Designing a minibinder against a metal-sensitive transcriptional regulator

The surface this binder covers is a long, mostly helical face of a metal-sensitive transcriptional regulator from the Patescibacteria group. One end is largely polar, with histidines, serines and charged side chains, while the other is rich in leucine and isoleucine. The binder has 63 residues and lays two helices along this face.

Target sequence: MCMEHSRFERHKKTIHHINRIEGQLKVLKRYITEDKPCHDIAHLTASVAESFNALKIRTLEGFVLHELTDKKTSEKKRKEKLTKIINLYK

Starting binder sequence: MSRDELRERLREQSERADALERRLAEYARRHPGDPVGQLRRANNAEKKALLDEIERILDEAES

Here is the predicted structure of the unmutated complex.
């Protein structure tokens, strides 16, 4: 499988995921402007946060795939890059 | 950082996702049909599926 085609498909999925988050944010703004109960606003806010967590994991998947197939970067440099990226997912 | 450290972080995230699913399933039993509750479960399930996929990728790379 060509790396450029695989990355293109993952980027399309990531963009679609972002679009879904944008839709959820629009609904959240509407809840606030319509003065919906605090409980409903809190749950929708949590849903948006959970969707961002999933997005973070989606980008980690892409990073892992790239690093496992990248033969131009030394093993030492790959380990350093992985360490820095993993700290974002704590 | 080795692949062992990555697997540990993935396991931690998977455990958090499982714990959240348990809470969301309890909420769903008390509020059947709540669309926001359903959305929260779907978002968390997507995170879990992505974590499982990364584990499979790592397993294949080690074989």
């Amino acid at each position: 499988m060509c790396m450029e085609h695989s990355r293109f498909e993952r980027h399309k999925k990531t963009i679609h995921h972002i679009n879904r988050i944008e839709g959820q944010l629009k609904v959240l703004k509407r809840y606030i402007t319509e003065d919906k109960p605090c409980h409903d606003i809190a749950h929708l806010t949590a849903s948006v946060a959970e969707s961002f967590n999933a997005l973070k994991i989606r980008t980690l998947e892409g990073f892992v795939l790239h690093e496992l197939t990248d033969k131009k970067t030394s093993e030492k440099k790959r380990k350093e890059k992985l360490t820095k990226i993993i700290n974002l997912y704590k | 950082m080795s692949r062992d450290e990555l697997r540990e972080r993935l396991r931690e995230q998977s455990e958090r996702a499982d714990a959240l699913e348990r809470r969301l399933a309890e909420y769903a039993r008390r509020h059947p049909g709540d669309p926001v509750g359903q959305l929260r479960r779907a978002n968390n399930a997507e995170k879990k599926a992505l974590l499982d996929e990364i584990e499979r990728i790592l397993d294949e790379a080690e074989s």

All structures and binding outcomes here are computed predictions, and none comes from an experiment. Each mutant is made from the best design so far, called the baseline, and compared with it. Replacements are always in the binder.

1. A61->I enlarges an alanine near the end of the second helix that rests against target L68. Predicted binding is about the same, so the baseline stays. The isoleucine reaches only that same leucine, which may be why the extra bulk adds nothing. Elsewhere, binder L6 gains contact with target L60, and binder M1 loses its contacts.

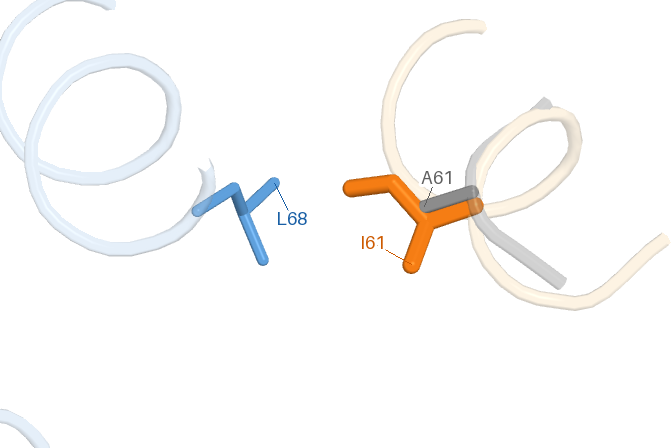
A61->I beside target L68, with the old side chain in gray, the new one in orange and the target's residues in blue. These views use one predicted model apiece and draw its polar contacts as dashes; only those that persist from model to model count as bonds in the text.

2. R40->E reverses the charge of a second-helix arginine that hydrogen-bonds to target H43, lies against A46 and S47, and forms a salt bridge with E50. The mutant is predicted to bind worse and is dropped. It cannot be placed reliably on the target, but a glutamate would probably trade attraction to target E50 for repulsion.

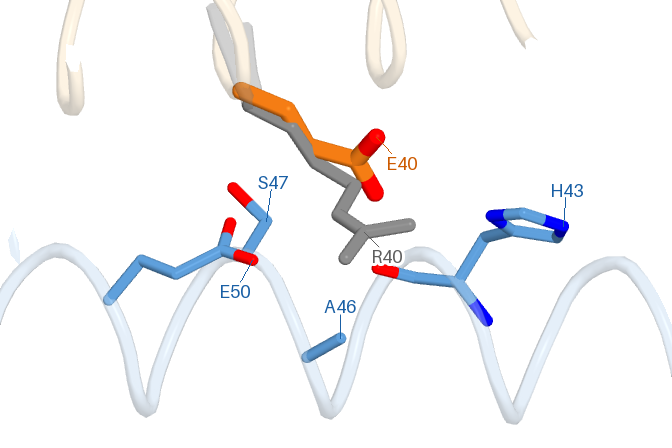
R40->E laid onto the earlier design's pose, with target H43, A46, S47 and E50.

3. I54->K puts a lysine in place of a second-helix isoleucine that sits against target L60 and E61. The modelled interaction gets weaker, and I54 stays. No dependable binding arrangement emerges. Although lysine could in principle pair with target E61, the cost of putting a charge into hydrophobic packing likely outweighs that.

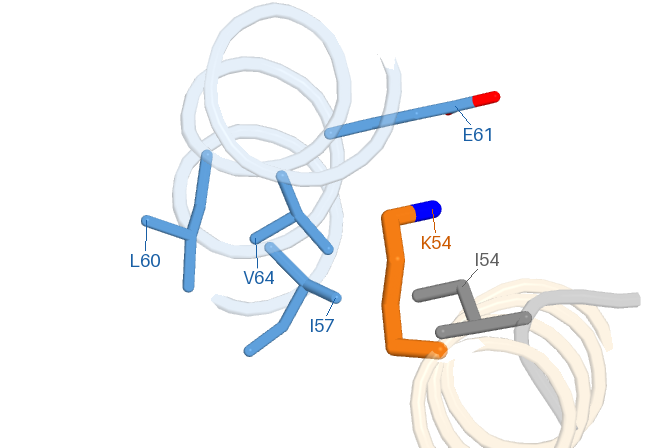
I54->K with target I57, L60, E61 and V64.

4. M1->T and E46->D come together. Binder M1, in the terminal loop, touches target T83 and I86 and makes a backbone hydrogen bond to T83, while E46 on the second helix forms salt bridges with target R20 and R58. The result is a large predicted loss, and neither is kept. The mutant's position is uncertain. Aspartate may be too short to span both arginines, though the loss of methionine could also contribute.

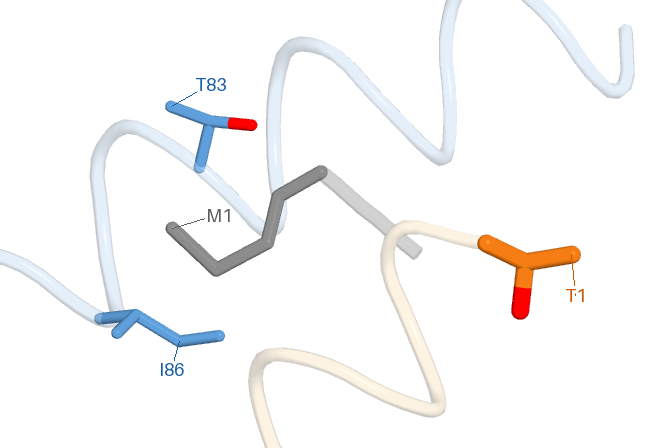
M1->T laid onto the earlier design's pose, with target T83 and I86.

5. L10->I and N43->F alter one residue on each helix. Binder L10 only grazes target L60, whereas N43 hydrogen-bonds to the backbone and side chain of target S47 and lies against E50 and S51. The pair is predicted to diminish binding greatly and is discarded. With no trustworthy structure, one can only suspect the phenylalanine, which is bulky and cannot supply those hydrogen bonds.

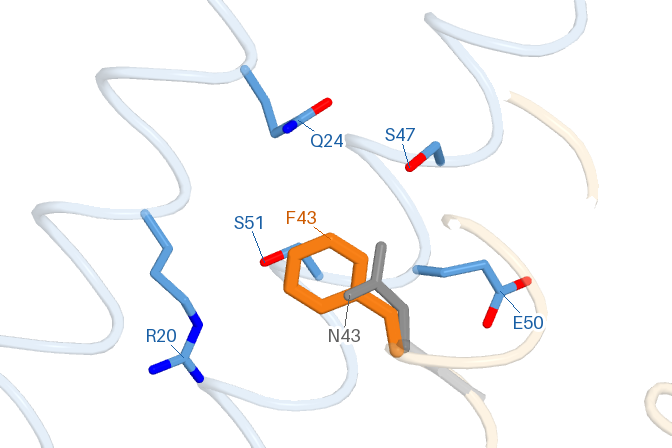
N43->F with target R20, Q24, S47, E50 and S51.

6. Q13->W replaces a first-helix glutamine that hydrogen-bonds to the backbone of target Y89. This is predicted to boost binding, and the mutant becomes the baseline. The tryptophan gives up that bond but settles against target I57, L60 and Y89, suggesting that covering this hydrophobic patch is worth more. Binder S2 and K47 also pick up target L82 and N53 respectively, while binder M1 loses its contacts.

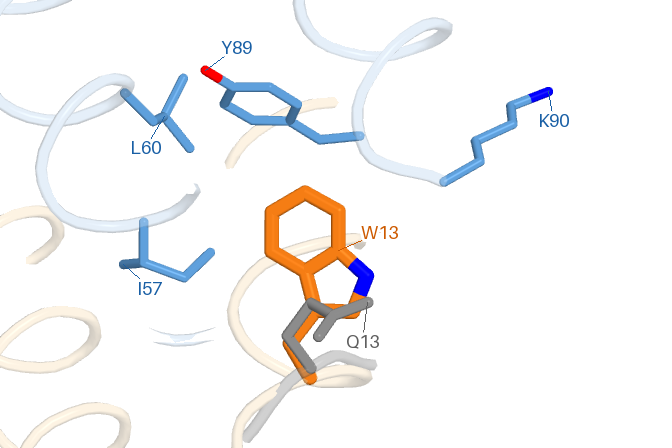
Q13->W with target I57, L60, Y89 and K90.

7. E46->G and K47->W change neighbours on the second helix. Binder E46 pairs with target R20 and R58, and binder K47 lies along target N53, A54 and I57. The modelled interaction gets much weaker, so the baseline stands. New contacts cannot be assigned. Glycine removes the salt bridges and tends to loosen helices, while tryptophan may crowd the interface, and either could account for the loss.

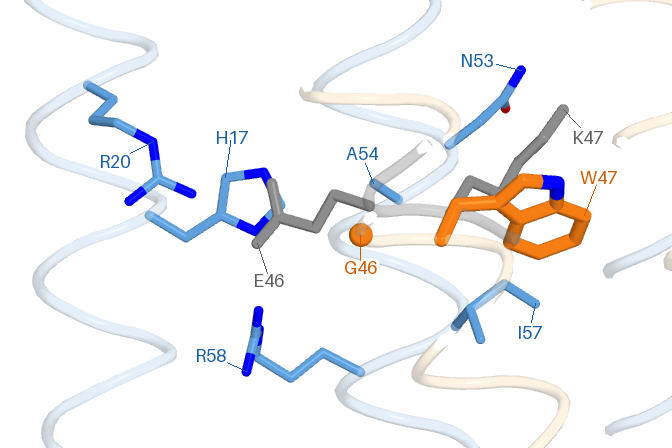
K47->W and E46->G with target H17, R20, N53, A54, I57 and R58.

8. R3->I is combined with E53->P. Binder R3, early in the first helix, just brushes target L68, and E53 on the second sits near the like charge of target E61. Together they are predicted to destabilize the complex severely, and both are dropped. The model settles on no clear placement. Proline is the likelier cause, since it breaks backbone hydrogen bonding within a helix, but it is not tested alone.

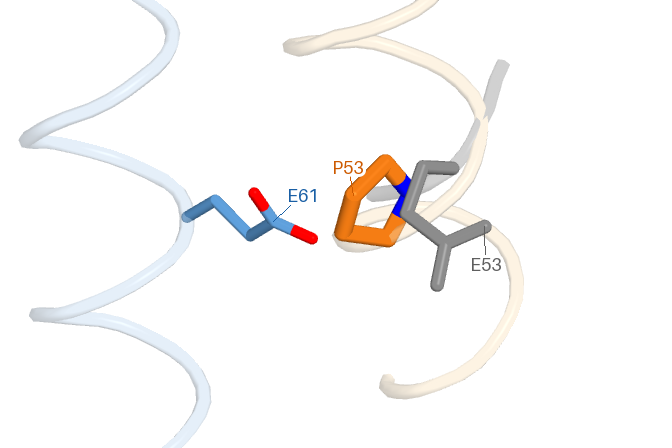
E53->P laid onto the earlier design's pose, with target E61.

9. L51->M exchanges one hydrophobic side chain for another where the second helix meets target I57. The mutant is predicted to bind far worse, and L51 stays. There is no reliable bound structure, and the old contact does not explain so large an effect. Possibly a branched side chain supports the local packing better than flexible methionine.

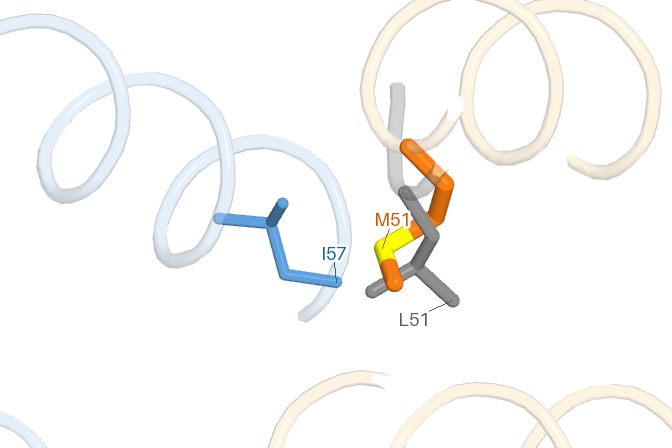
L51->M beside target I57.

10. L50->H puts a polar ring in place of a second-helix leucine lying against target I57 and R58. This brings a predicted gain and is carried forward. The histidine keeps both contacts and adds hydrogen bonds to target R58 and E61, although binder I57 loses touch with E61. Histidine probably suits this border between hydrophobic and charged surface because it can both pack and hydrogen-bond.

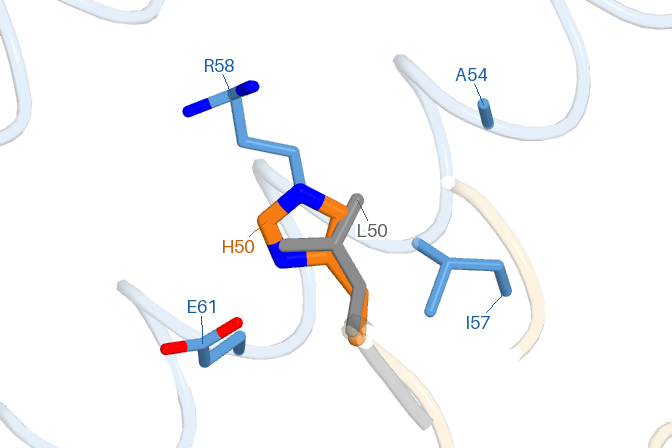
L50->H with target A54, I57, R58 and E61.

11. K47->A and E53->N remove two charges from the second helix. Binder K47 touches target N53, A54 and I57, while binder E53 rests against the similarly charged target E61. The pair is predicted to stabilize the complex, and both join the baseline. Binder A47 touches only target A54, the new asparagine hydrogen-bonds to target E61, and binder W13 loses contact with target I57. Turning repulsion into a hydrogen bond is a plausible reason, but helix-friendly alanine may help too.

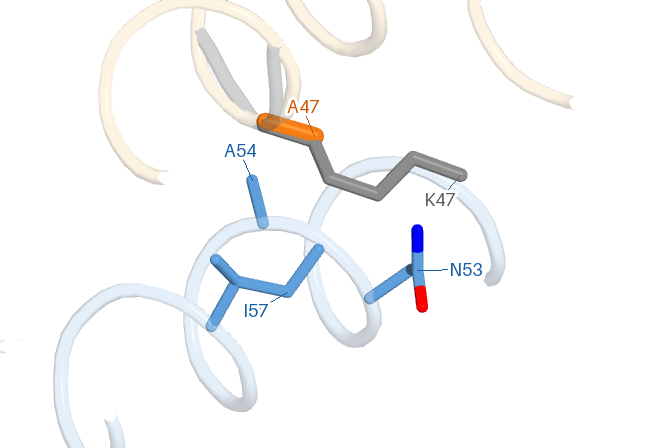
K47->A with target N53, A54 and I57.

12. R9->L and L20->K both fall on the first helix. In this baseline, R9 makes only glancing contact with target I86 and K90, and binder L20 leans on target E50. The modelled interaction gets stronger, and both are kept. The lysine preserves the contact with E50 and adds a salt bridge, while the leucine remains at the fringe. The new charge pair may be responsible, as may the removal of a positive charge near target K90.

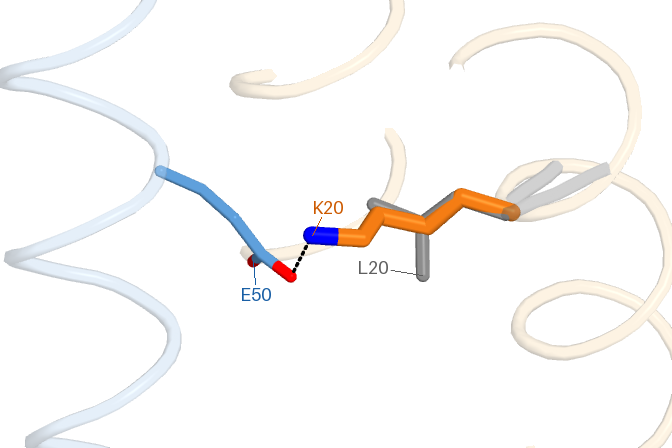
L20->K beside target E50.

13. I54->K is now made in the updated baseline, where the isoleucine nestles against target L60, E61 and V64. A large predicted loss follows, and I54 is retained. The mutant again has no well-defined position on the target. Losses in two backgrounds support the idea that this site needs hydrophobic packing, despite the nearby glutamate.

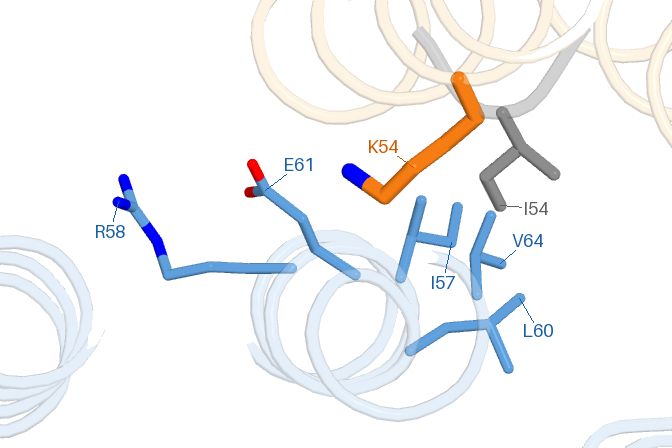
I54->K with target I57, R58, L60, E61 and V64.

14. N43->S and I57->W shrink one second-helix residue and enlarge another. Binder N43 hydrogen-bonds to target S47 and touches E50 and S51, and binder I57 meets target L65. The mutant is predicted to bind worse and is set aside. The serine still touches target E50 but bonds to S51 instead of S47, and binder L39 also loses S47. The tryptophan covers target E61 and L65, while binder D34 and A61 gain contacts with target H43 and L68 respectively. Losing the hold on S47 may outweigh these additions, though the tryptophan could itself be unfavorable.

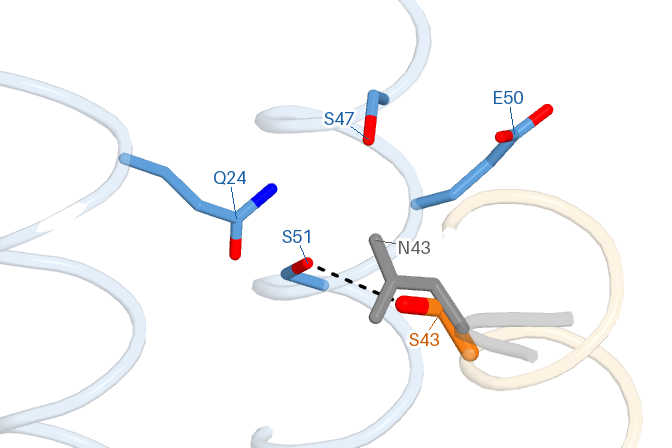
N43->S with target Q24, S47, E50 and S51.

15. L51->V and I57->V shorten two second-helix side chains, which touch target I57 and L65 respectively. The modelled interaction is essentially unchanged, and the baseline is kept. Each valine retains its partner, and binder R40 gains contact with target A46. Smaller branched side chains appear sufficient here, at least in combination.

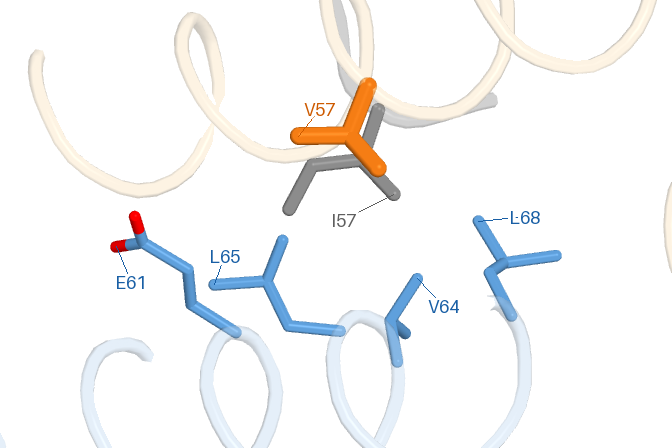
I57->V with target E61, V64, L65 and L68.

16. R3->L replaces a first-helix arginine that scarcely reaches target L68 and L82. There is no clear predicted gain or loss, so R3 stays. The leucine only skims target L82, and binder R40 again picks up target A46. The position probably lies too far toward the edge to matter much.

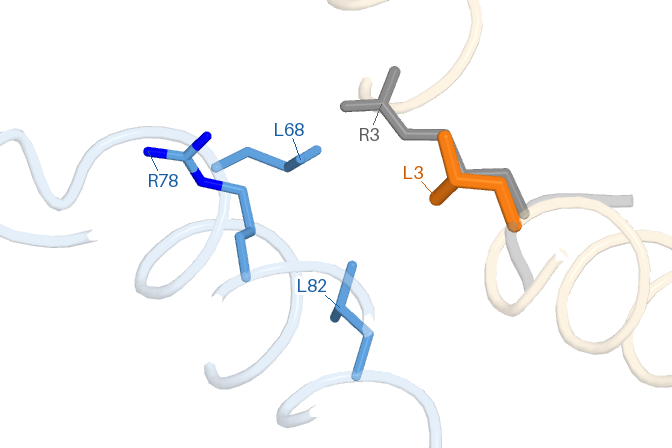
R3->L with target L68, R78 and L82.

17. N43->H puts a ring in place of the asparagine that hydrogen-bonds to the side chain and backbone of target S47 and touches E50 and S51. Predicted binding holds about level, and the replacement is not adopted. Histidine hydrogen-bonds to target Q24 and S47 and keeps the packing, but the backbone bond goes, as does the contact of binder L39 with S47. The gains and losses seem to cancel.

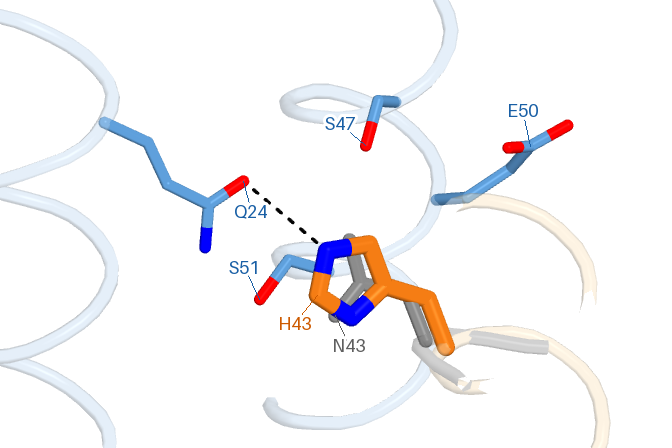
N43->H with target Q24, S47, E50 and S51.

The best design overall is mutant 12, which carries R9->L, Q13->W, L20->K, K47->A, L50->H and E53->N. It is predicted to bind far better than the starting design, and its interface is modelled with confidence.

Final binder sequence: MSRDELRELLREWSERADAKERRLAEYARRHPGDPVGQLRRANNAEAKAHLDNIERILDEAES

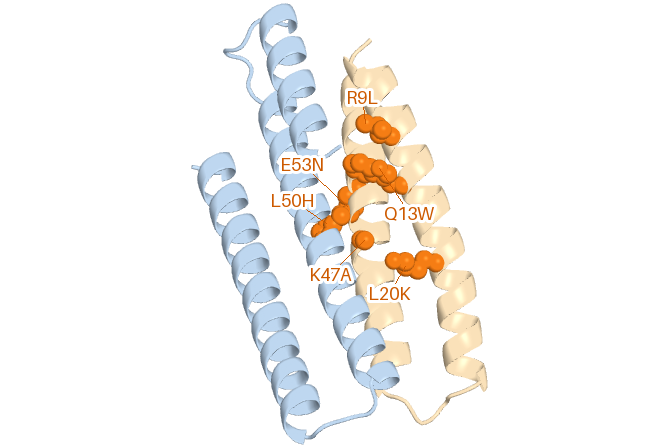
The whole final complex, with the target in pale blue, the binder in pale orange and the side chains that differ from the start as orange spheres.

On the hydrophobic part of this target, the predictions favor a large aromatic at binder position 13, covering target L60 and Y89, and a nonpolar residue such as isoleucine at 54, against target L60 and V64. Binder positions 51 and 57 suit branched hydrophobic side chains, with valines tolerated. A change to leucine at binder position 3 or isoleucine at 61 offers no predicted benefit.

On the polar part, they favor matched charges and hydrogen bonds. Binder R40 and K20 pair with target E50, binder E46 bridges target R20 and R58, and asparagine or histidine at binder position 43 holds target S47. Binder H50 and N53 both hydrogen-bond to target E61, and a small alanine at 47 fits against target A54. Among the adopted replacements, only W13 and H50 show predicted gains on their own, since the others arrive in pairs.

The predictions argue against an acid at binder position 40, lysine at 54 and methionine at 51. With less certainty, because these come only from double mutants, they also argue against shortening E46, giving up the hydrogen bonding to target S47, and putting proline or glycine into the second helix.